Nanobody changes against a very short patch repair endonuclease, one design at a time

The target is the very short patch repair endonuclease from Eubacteriales, possibly a single domain of it, and the binder is a nanobody. Residues are numbered sequentially along each chain.

Target sequence: MRYRKNYKKLPGTPDIAITKYRIAIFCDSEFFHGYNWEIKKQKLGHNREYWIKKIERNMARDRENNFKLIAMDWIPMHFWGQEIQKHTGECVQAVEDLIFELQMSQFDVMISGTRDYIEDIKL

Starting nanobody, the first baseline: QVQLQESGGGLVQAGGSLRLSCVASGRISDSDFLVWFRQAPGKERKFVAAIEDEEVDYAESVKGRFTISRDNAKNTVHLQMNSLKPEDTAVYYCHSIQGGPPSLYWGKGTQVTVSS

Backbone model:
């Protein structure tokens, strides 16, 4: 098993957690997480004050969770619901590309450190 | 495709100050996360500080002593380190998480050594 669904052990309870690579994936509802918020905020009608407060609280919570994840050396990754539904293959490819980048990053750091040590010995 | 380069490291006595800079070769935006990590020899890398838009976060061990800031016009993030301790000795890495989907960039690091 390569991932966990609705992983409650992490800030924000990501919809998918890839623990080997510390990737936390969130599927965000456009309405509740402020997609095009400045435009949509202006167009709110009934119960405007209630909805503005609720959505902006969710956006602040999302930001707080991103900071917490980054402090834990996790990478938060957000997709809008419509992205997932309409562009599923592209979302999967983006996750796979991130995993590949993380693998190459670890390889480059390890090789660089080893080479420096060997060169120092030749003194 | 974005390259990060740290500078400002060096040797300093305990209680001293250093200012680290990290210059990005590409444009950075307010929505990008700009992060400092550090790694002491033989230890896992540890979070130091992060900034996104106007929001900042710090590791507990550096709160009140370190300040992260950024200048988007110059594609630069800074780490002001005051009241330095020998425990702050490490290689400091600049890290950027950009875009959605995220792209990850790491600098090569700058050595900070704090003598007692």

Every structure and every effect described here was computed from models of the complex and its interface; none was measured in an experiment.

1. The first design combines F33V in CDR1 with E55S in CDR2. In the baseline, the binder's F33 lies against the target's N66, F67 and I70, while E55 rests on R63 and F67. The predicted effect of F33V + E55S on binding is unfavorable, so the starting nanobody remains the baseline. The model doesn't settle on a trustworthy placement for the variant, so its contacts can't explain the drop, and the two changes can't be told apart.

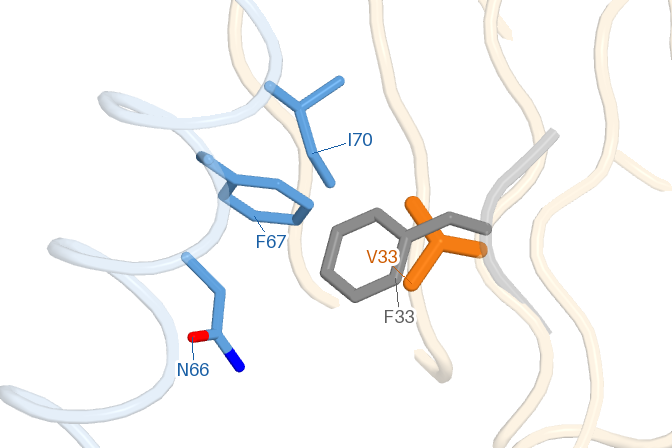
Close-up of F33V with target residues N66, F67 and I70; the old side chain is gray, the new one orange and the target blue. These views use one predicted model apiece and draw its polar contacts as dashes; some don't hold up in repeat predictions, and the text doesn't count them.

2. Next is P102I, a single change in CDR3. P102 sits against I75 and M77 on the target's strands. In silico, the P102I variant's affinity declines sharply relative to the baseline, which stays as it was. Isoleucine is hydrophobic too, so loss of greasy character isn't an obvious culprit. Again there is no reliable placement to inspect, and the cause stays open.

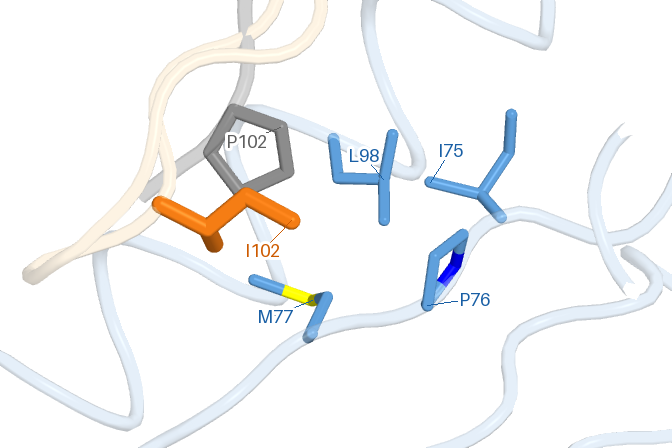
Close-up of P102I with target residues I75, P76, M77 and L98.

3. This design changes two CDR2 positions, E55S + D57Y. E55 touches R63 and F67, and D57 touches F67. The predicted affinity for E55S + D57Y is an improvement over the baseline, so both changes are carried forward. S55 keeps F67 but gives up R63, while Y57 reaches F67, K68 and A71. A likely contributor is the large aromatic ring at 57, which offers the helix more surface than a small acid does, though the two changes arrive together.

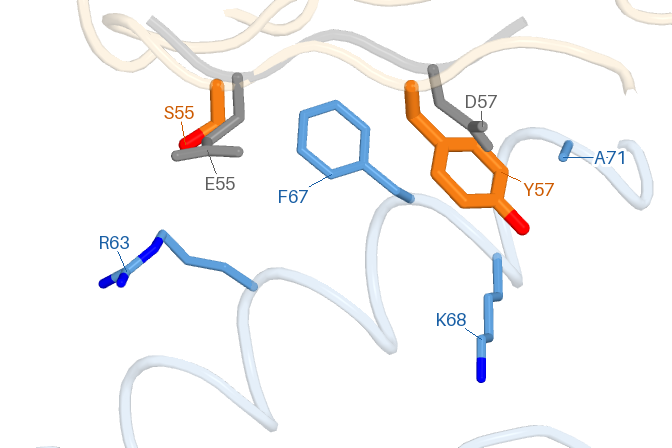
Close-up of D57Y and E55S with target residues R63, F67, K68 and A71.

4. Y57F in CDR2 is paired with S103Y in CDR3. Y57 now covers F67, K68 and A71, and S103 only grazes E101. With both changes introduced, the complex is predicted to be weaker, and the baseline stands. F57 touches the same three target residues as tyrosine did, and Y103 still just grazes E101. The one listed loss is elsewhere, where the binder's F37 leaves D73. That doesn't clearly account for the result.

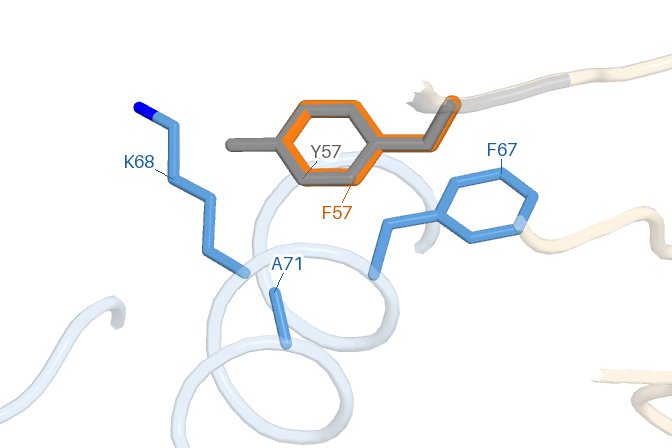
Close-up of Y57F with target residues F67, K68 and A71.

5. Three changes come together here: E52Q in CDR2, plus G99V and S103K in CDR3. E52 packs against F67, G99 has no steady target contact, and S103 grazes E101. The predicted effect of the trio on binding is null, and the baseline is kept. Q52 holds on to F67, V99 finds no steady partner, and K103 still only grazes E101. Nearby, P102 picks up L98 while P101 lets go of A94, a small trade that fits a level result.

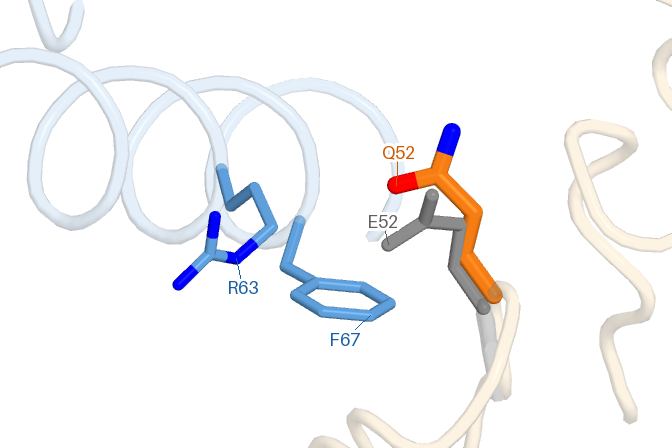
Close-up of E52Q with target residues R63 and F67.

6. This design has E52Q in CDR2 with P101S and S103K in CDR3. E52 is on F67, P101 on A94, and S103 at the edge of E101. In silico, the affinity of this variant improves over the baseline, so all three changes are carried forward. Q52 stays on F67, S101 lightly meets M77, A94 and L98, K103 remains only lightly in touch with E101, and P102 gains L98. E52Q and S103K were also in the previous, level design, so P101S may matter, but no variant isolates it.

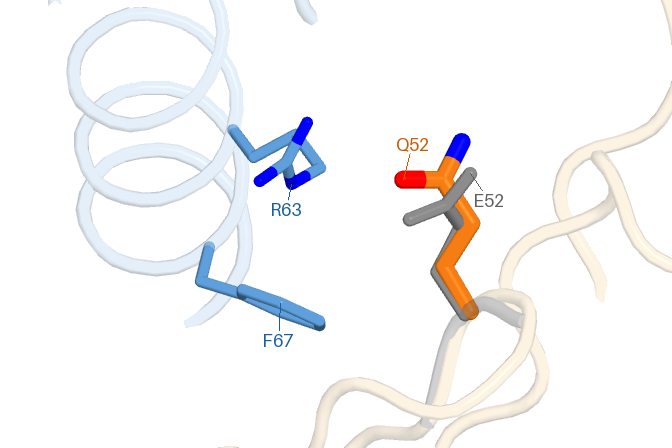
Close-up of E52Q with target residues R63 and F67.

7. F33V in CDR1 joins P102G and L104Q in CDR3. F33 contacts N66, F67 and I70; P102 contacts I75, M77 and L98; L104 contacts I75, L98, E101 and L102, with a backbone H-bond to E101. The computed affinity for this set is an improvement over the baseline, and all three changes are carried forward. V33 keeps F67 and I70, G102 makes only light contacts, and Q104 keeps I75 alone. Meanwhile F37 moves from D73 to I70, R45 loses its salt bridge with D73, and Y57 leaves K68. Q52 gains R63 and an H-bond to N66, a polar link that may help offset the losses.

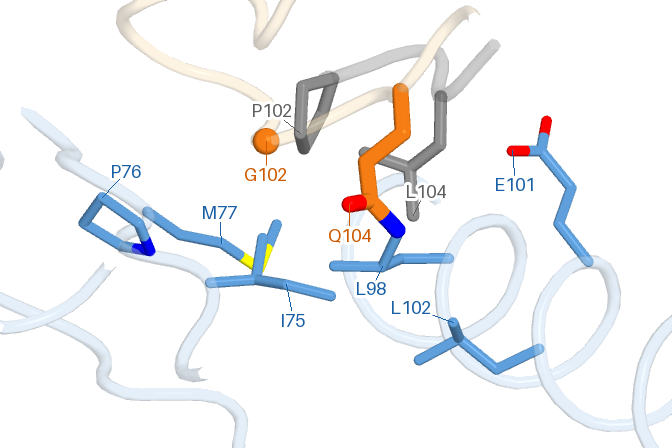
Close-up of L104Q and P102G with target residues I75, P76, M77, L98, E101 and L102.

8. Y57W in CDR2 is combined with G100A and G102S in CDR3. Y57 sits on F67, G100 shares a backbone-to-backbone H-bond with H78, and G102 lightly touches I75, P76, M77 and L98. With these changes, the complex is predicted to be weaker, and the baseline doesn't move. W57 reaches E64, F67 and K68, and S102 packs on M77, but A100 has no steady contact and K103 loses a salt bridge with E101. Those missing polar links may outweigh the extra surface, though the changes can't be separated.

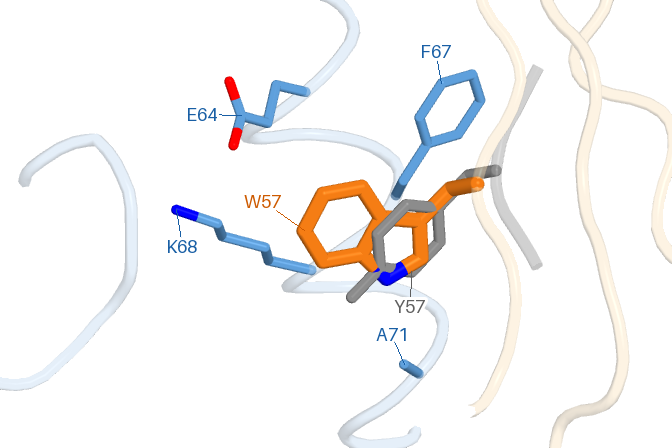
Close-up of Y57W with target residues E64, F67, K68 and A71.

9. S55R and Y57D in CDR2 come with G99F in CDR3. S55 contacts R63 and F67 and H-bonds to R63, Y57 contacts F67, and G99 skims H78. The predicted effect on binding is strongly unfavorable, and the baseline stays. R55 still touches R63 and F67 without the H-bond, D57 still touches F67, and F99 reaches H78 and W80. The whole pose shifts: V33 trades F67 and I70 for N66, F37 leaves I70, H95 gains I75 and I97 gains P76. One probable cost is placing an arginine beside the target's R63, since like charges repel.

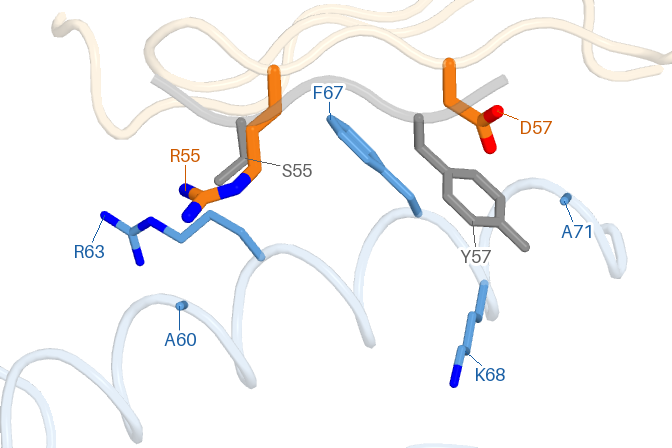
Close-up of S55R and Y57D with target residues A60, R63, F67, K68 and A71.

10. Q52I in CDR2 is joined by I97T and G100P in CDR3. Q52 packs on R63 and F67 and H-bonds to N66, I97 packs on I70, and G100 shares the backbone H-bond with H78. In silico, this variant's affinity falls far below that of the baseline, which is retained. The model gives no dependable placement, so the new contacts are unknown. One inference is safe enough: an isoleucine side chain can't H-bond, so it can't replace glutamine's link to N66.

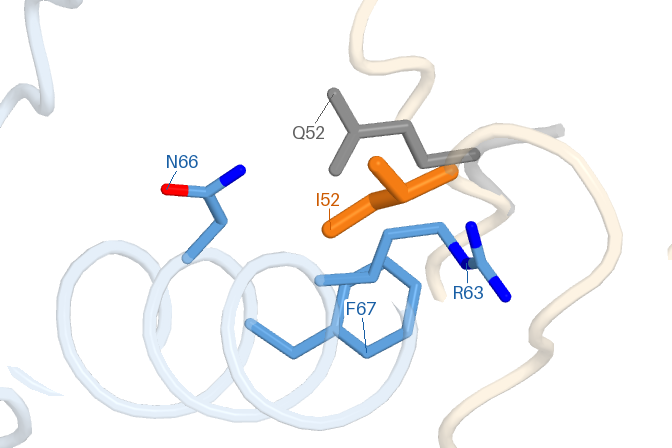
Close-up of Q52I, laid onto the earlier design's pose, with target residues R63, N66 and F67.

11. G102W is a single change in CDR3. G102 makes only passing contact with I75, P76, M77 and L98. The computed affinity for G102W shows no real departure from the baseline, so the glycine stays. W102 packs on P76, M77 and H78, its side chain H-bonds to the backbone of H78, and Y57 gains K68. Against that, G100 loses its backbone H-bond with H78, and K103 loses its salt bridge with E101. The gains from the large aromatic probably cancel against these losses.

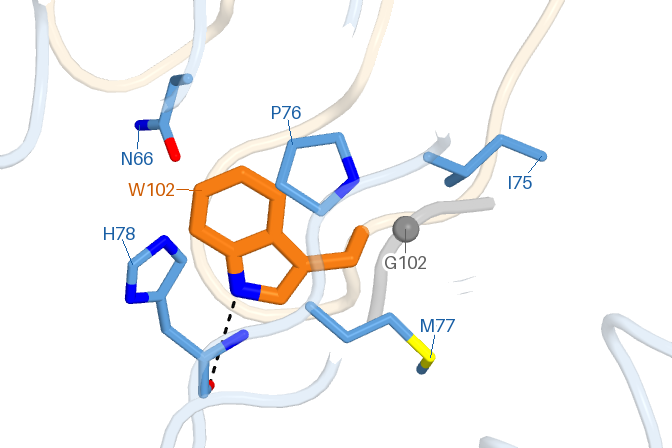
Close-up of G102W with target residues N66, I75, P76, M77 and H78.

12. G99V is also a lone CDR3 change. G99 barely meets H78. When G99V is introduced, the complex is predicted to be tighter, and the valine is carried forward. V99 packs on H78 and forms a backbone-to-backbone H-bond with it, while the similar bond made by G100 disappears. The link to H78 is therefore handed along the loop rather than added, and the extra nonpolar surface of valine is the likelier source of the gain.

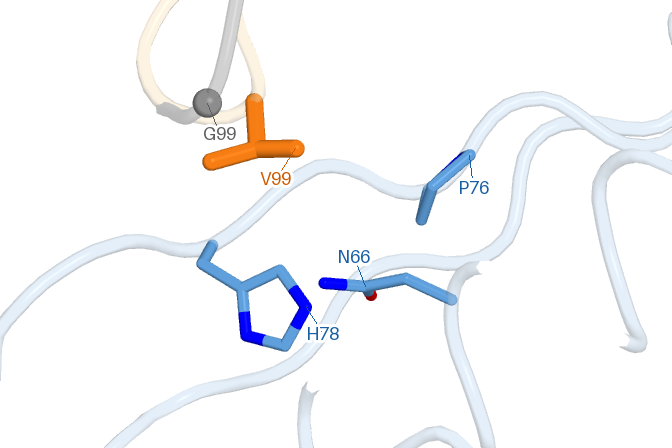
Close-up of G99V with target residues N66, P76 and H78.

13. S101G, in CDR3, is tried by itself. S101 lightly touches M77 and A94. The predicted effect of S101G on binding is unfavorable, and the serine stays. G101 forms a backbone H-bond to E83, but the pose shifts: V33 swaps F67 and I70 for N66, S55 no longer packs on R63, I97 gains P76 and V99 gains W80. The new bond probably doesn't repay the contacts given up on the helix.

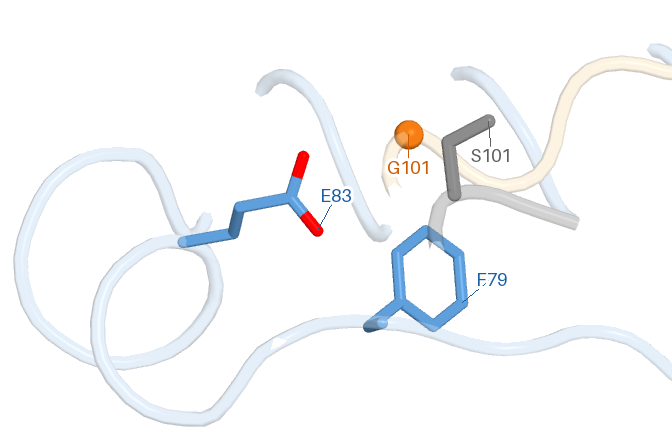
Close-up of S101G, with the old binder laid onto the new pose, and target residues F79 and E83.

14. V33L in CDR1 is combined with I97V and G100S in CDR3. V33 packs on F67 and I70, I97 on I70, and G100 skims M77, H78 and F79. In silico, this variant's affinity is on par with the baseline, which is kept. L33 spreads over N66, F67, I70 and P76, whereas V97 only brushes I70, I75 and P76. S100 skims H78, F79 and E83, and Q104 gains L98. A larger side chain at 33 and a smaller one at 97 may simply balance out.

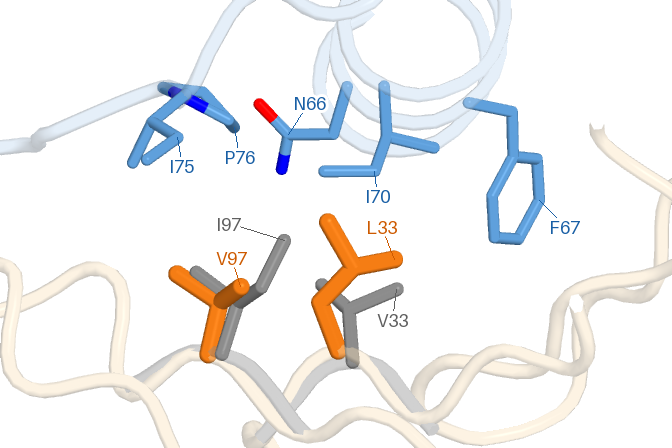
Close-up of V33L and I97V with target residues N66, F67, I70, I75 and P76.

15. Three CDR2 changes are made at once: D53A, S55D and V56T. D53 packs on R63 and forms a salt bridge with it, S55 packs on R63 and F67 and H-bonds to R63, and V56 grazes F67. The predicted affinity shows no departure from the baseline, so none is adopted. A53 still touches R63, D55 takes over the salt bridge, T56 grazes F67 as before, and Y57 gains K68. The negative charge facing R63 has moved, not vanished, which fits the level outcome.

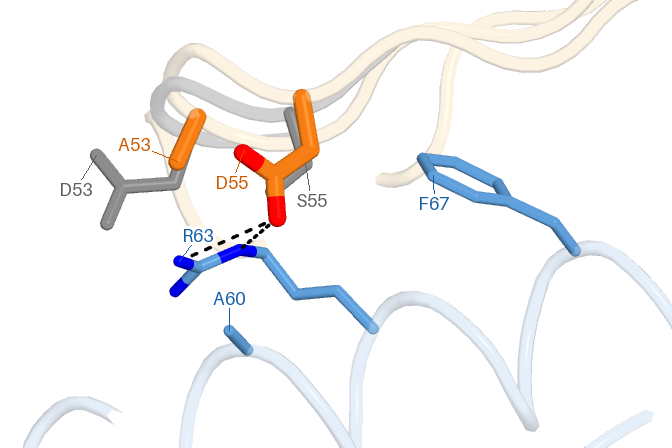
Close-up of S55D and D53A with target residues A60, R63 and F67.

16. S101M puts a longer, nonpolar side chain at a CDR3 position where serine only skims M77 and A94. With S101M introduced, the complex is predicted to be weaker, and the baseline holds. M101 packs on E83 and E90 and makes a backbone H-bond to E83. A greasy side chain against two acidic residues is a poor chemical match, which may explain the decline.

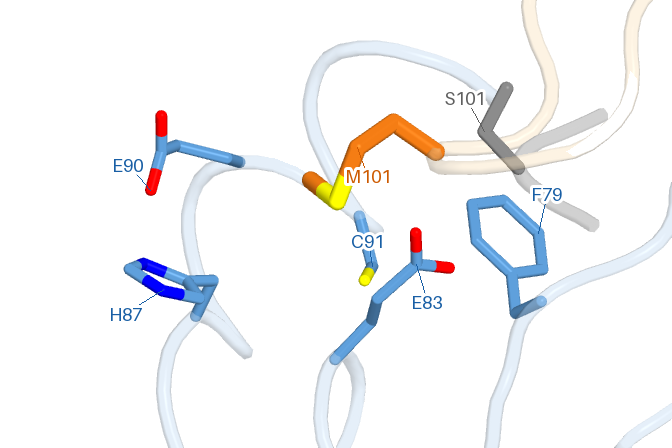
Close-up of S101M, with the old binder laid onto the new pose, and target residues F79, E83, H87, E90 and C91.

17. A50L enlarges a small CDR2 residue that packs on F67. The predicted effect of A50L on binding is strongly unfavorable, and the alanine stays. L50 touches both F67 and I70, but V33 and Q52 lose F67, and F47 exchanges I70 for F67. Y57 also picks up E64. The added bulk probably crowds out neighbors that were already using this surface.

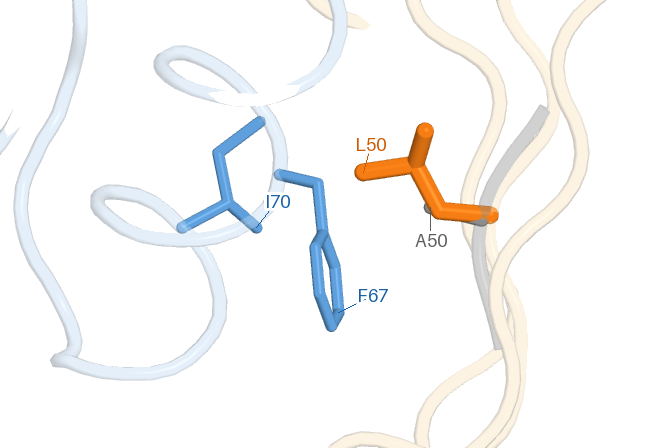
Close-up of A50L with target residues F67 and I70.

The best design overall is the one that gained G99V, and it is predicted to bind far better than the starting nanobody.

Final sequence: QVQLQESGGGLVQAGGSLRLSCVASGRISDSDVLVWFRQAPGKERKFVAAIQDESVYYAESVKGRFTISRDNAKNTVHLQMNSLKPEDTAVYYCHSIQVGSGKQYWGKGTQVTVSS

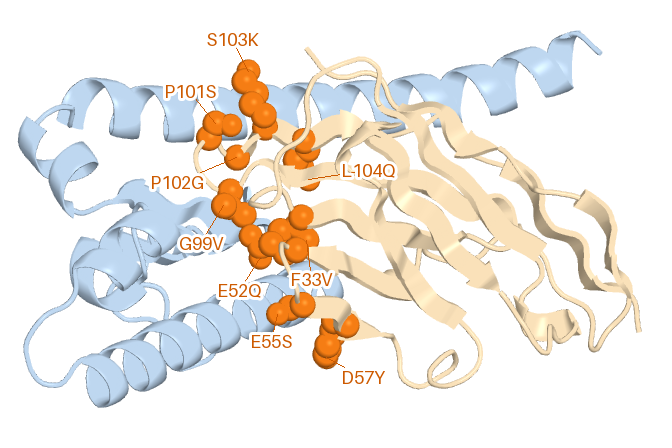
The whole final complex, with the target pale blue, the binder pale orange and side chains that differ from the start shown as orange spheres.

What this target wants, according to the predictions, is a snug nonpolar fit on its F67, I70 and A71, framed by polar contacts. In the binder, V33, V35, F37, A50, I97 and the framework's F47 cover that patch. Position 50 should stay small, since leucine alone is costly. Valine suits 33, though it arrived with other changes, and leucine there came out level in a mixed design. At 57 tyrosine is favored; phenylalanine, tryptophan and aspartate all appeared in weaker combinations, so none is condemned alone.

Around the target's R63, the predictions favor acids or small polar groups: D53, E54 and S55 in the final design. Arginine at 55 looks unwise, with the caveat that it was tested in company. Glutamine at 52 adds an H-bond to N66, and isoleucine can't.

In CDR3, valine at 99 has the clearest support, as it helped alone on the later baseline, packing on H78; an earlier mixed design with it was merely level. Serine is favored at 101, where glycine and methionine each did worse alone. At 102, avoid isoleucine, at least in place of the original proline; glycine came in with a winning set, and tryptophan only matched it. Q104, still touching I75, also rests on that combined result. The broad lesson is to fill gaps modestly, keep the polar links to R63, N66 and H78, and avoid bulk that pushes good neighbors off the helix.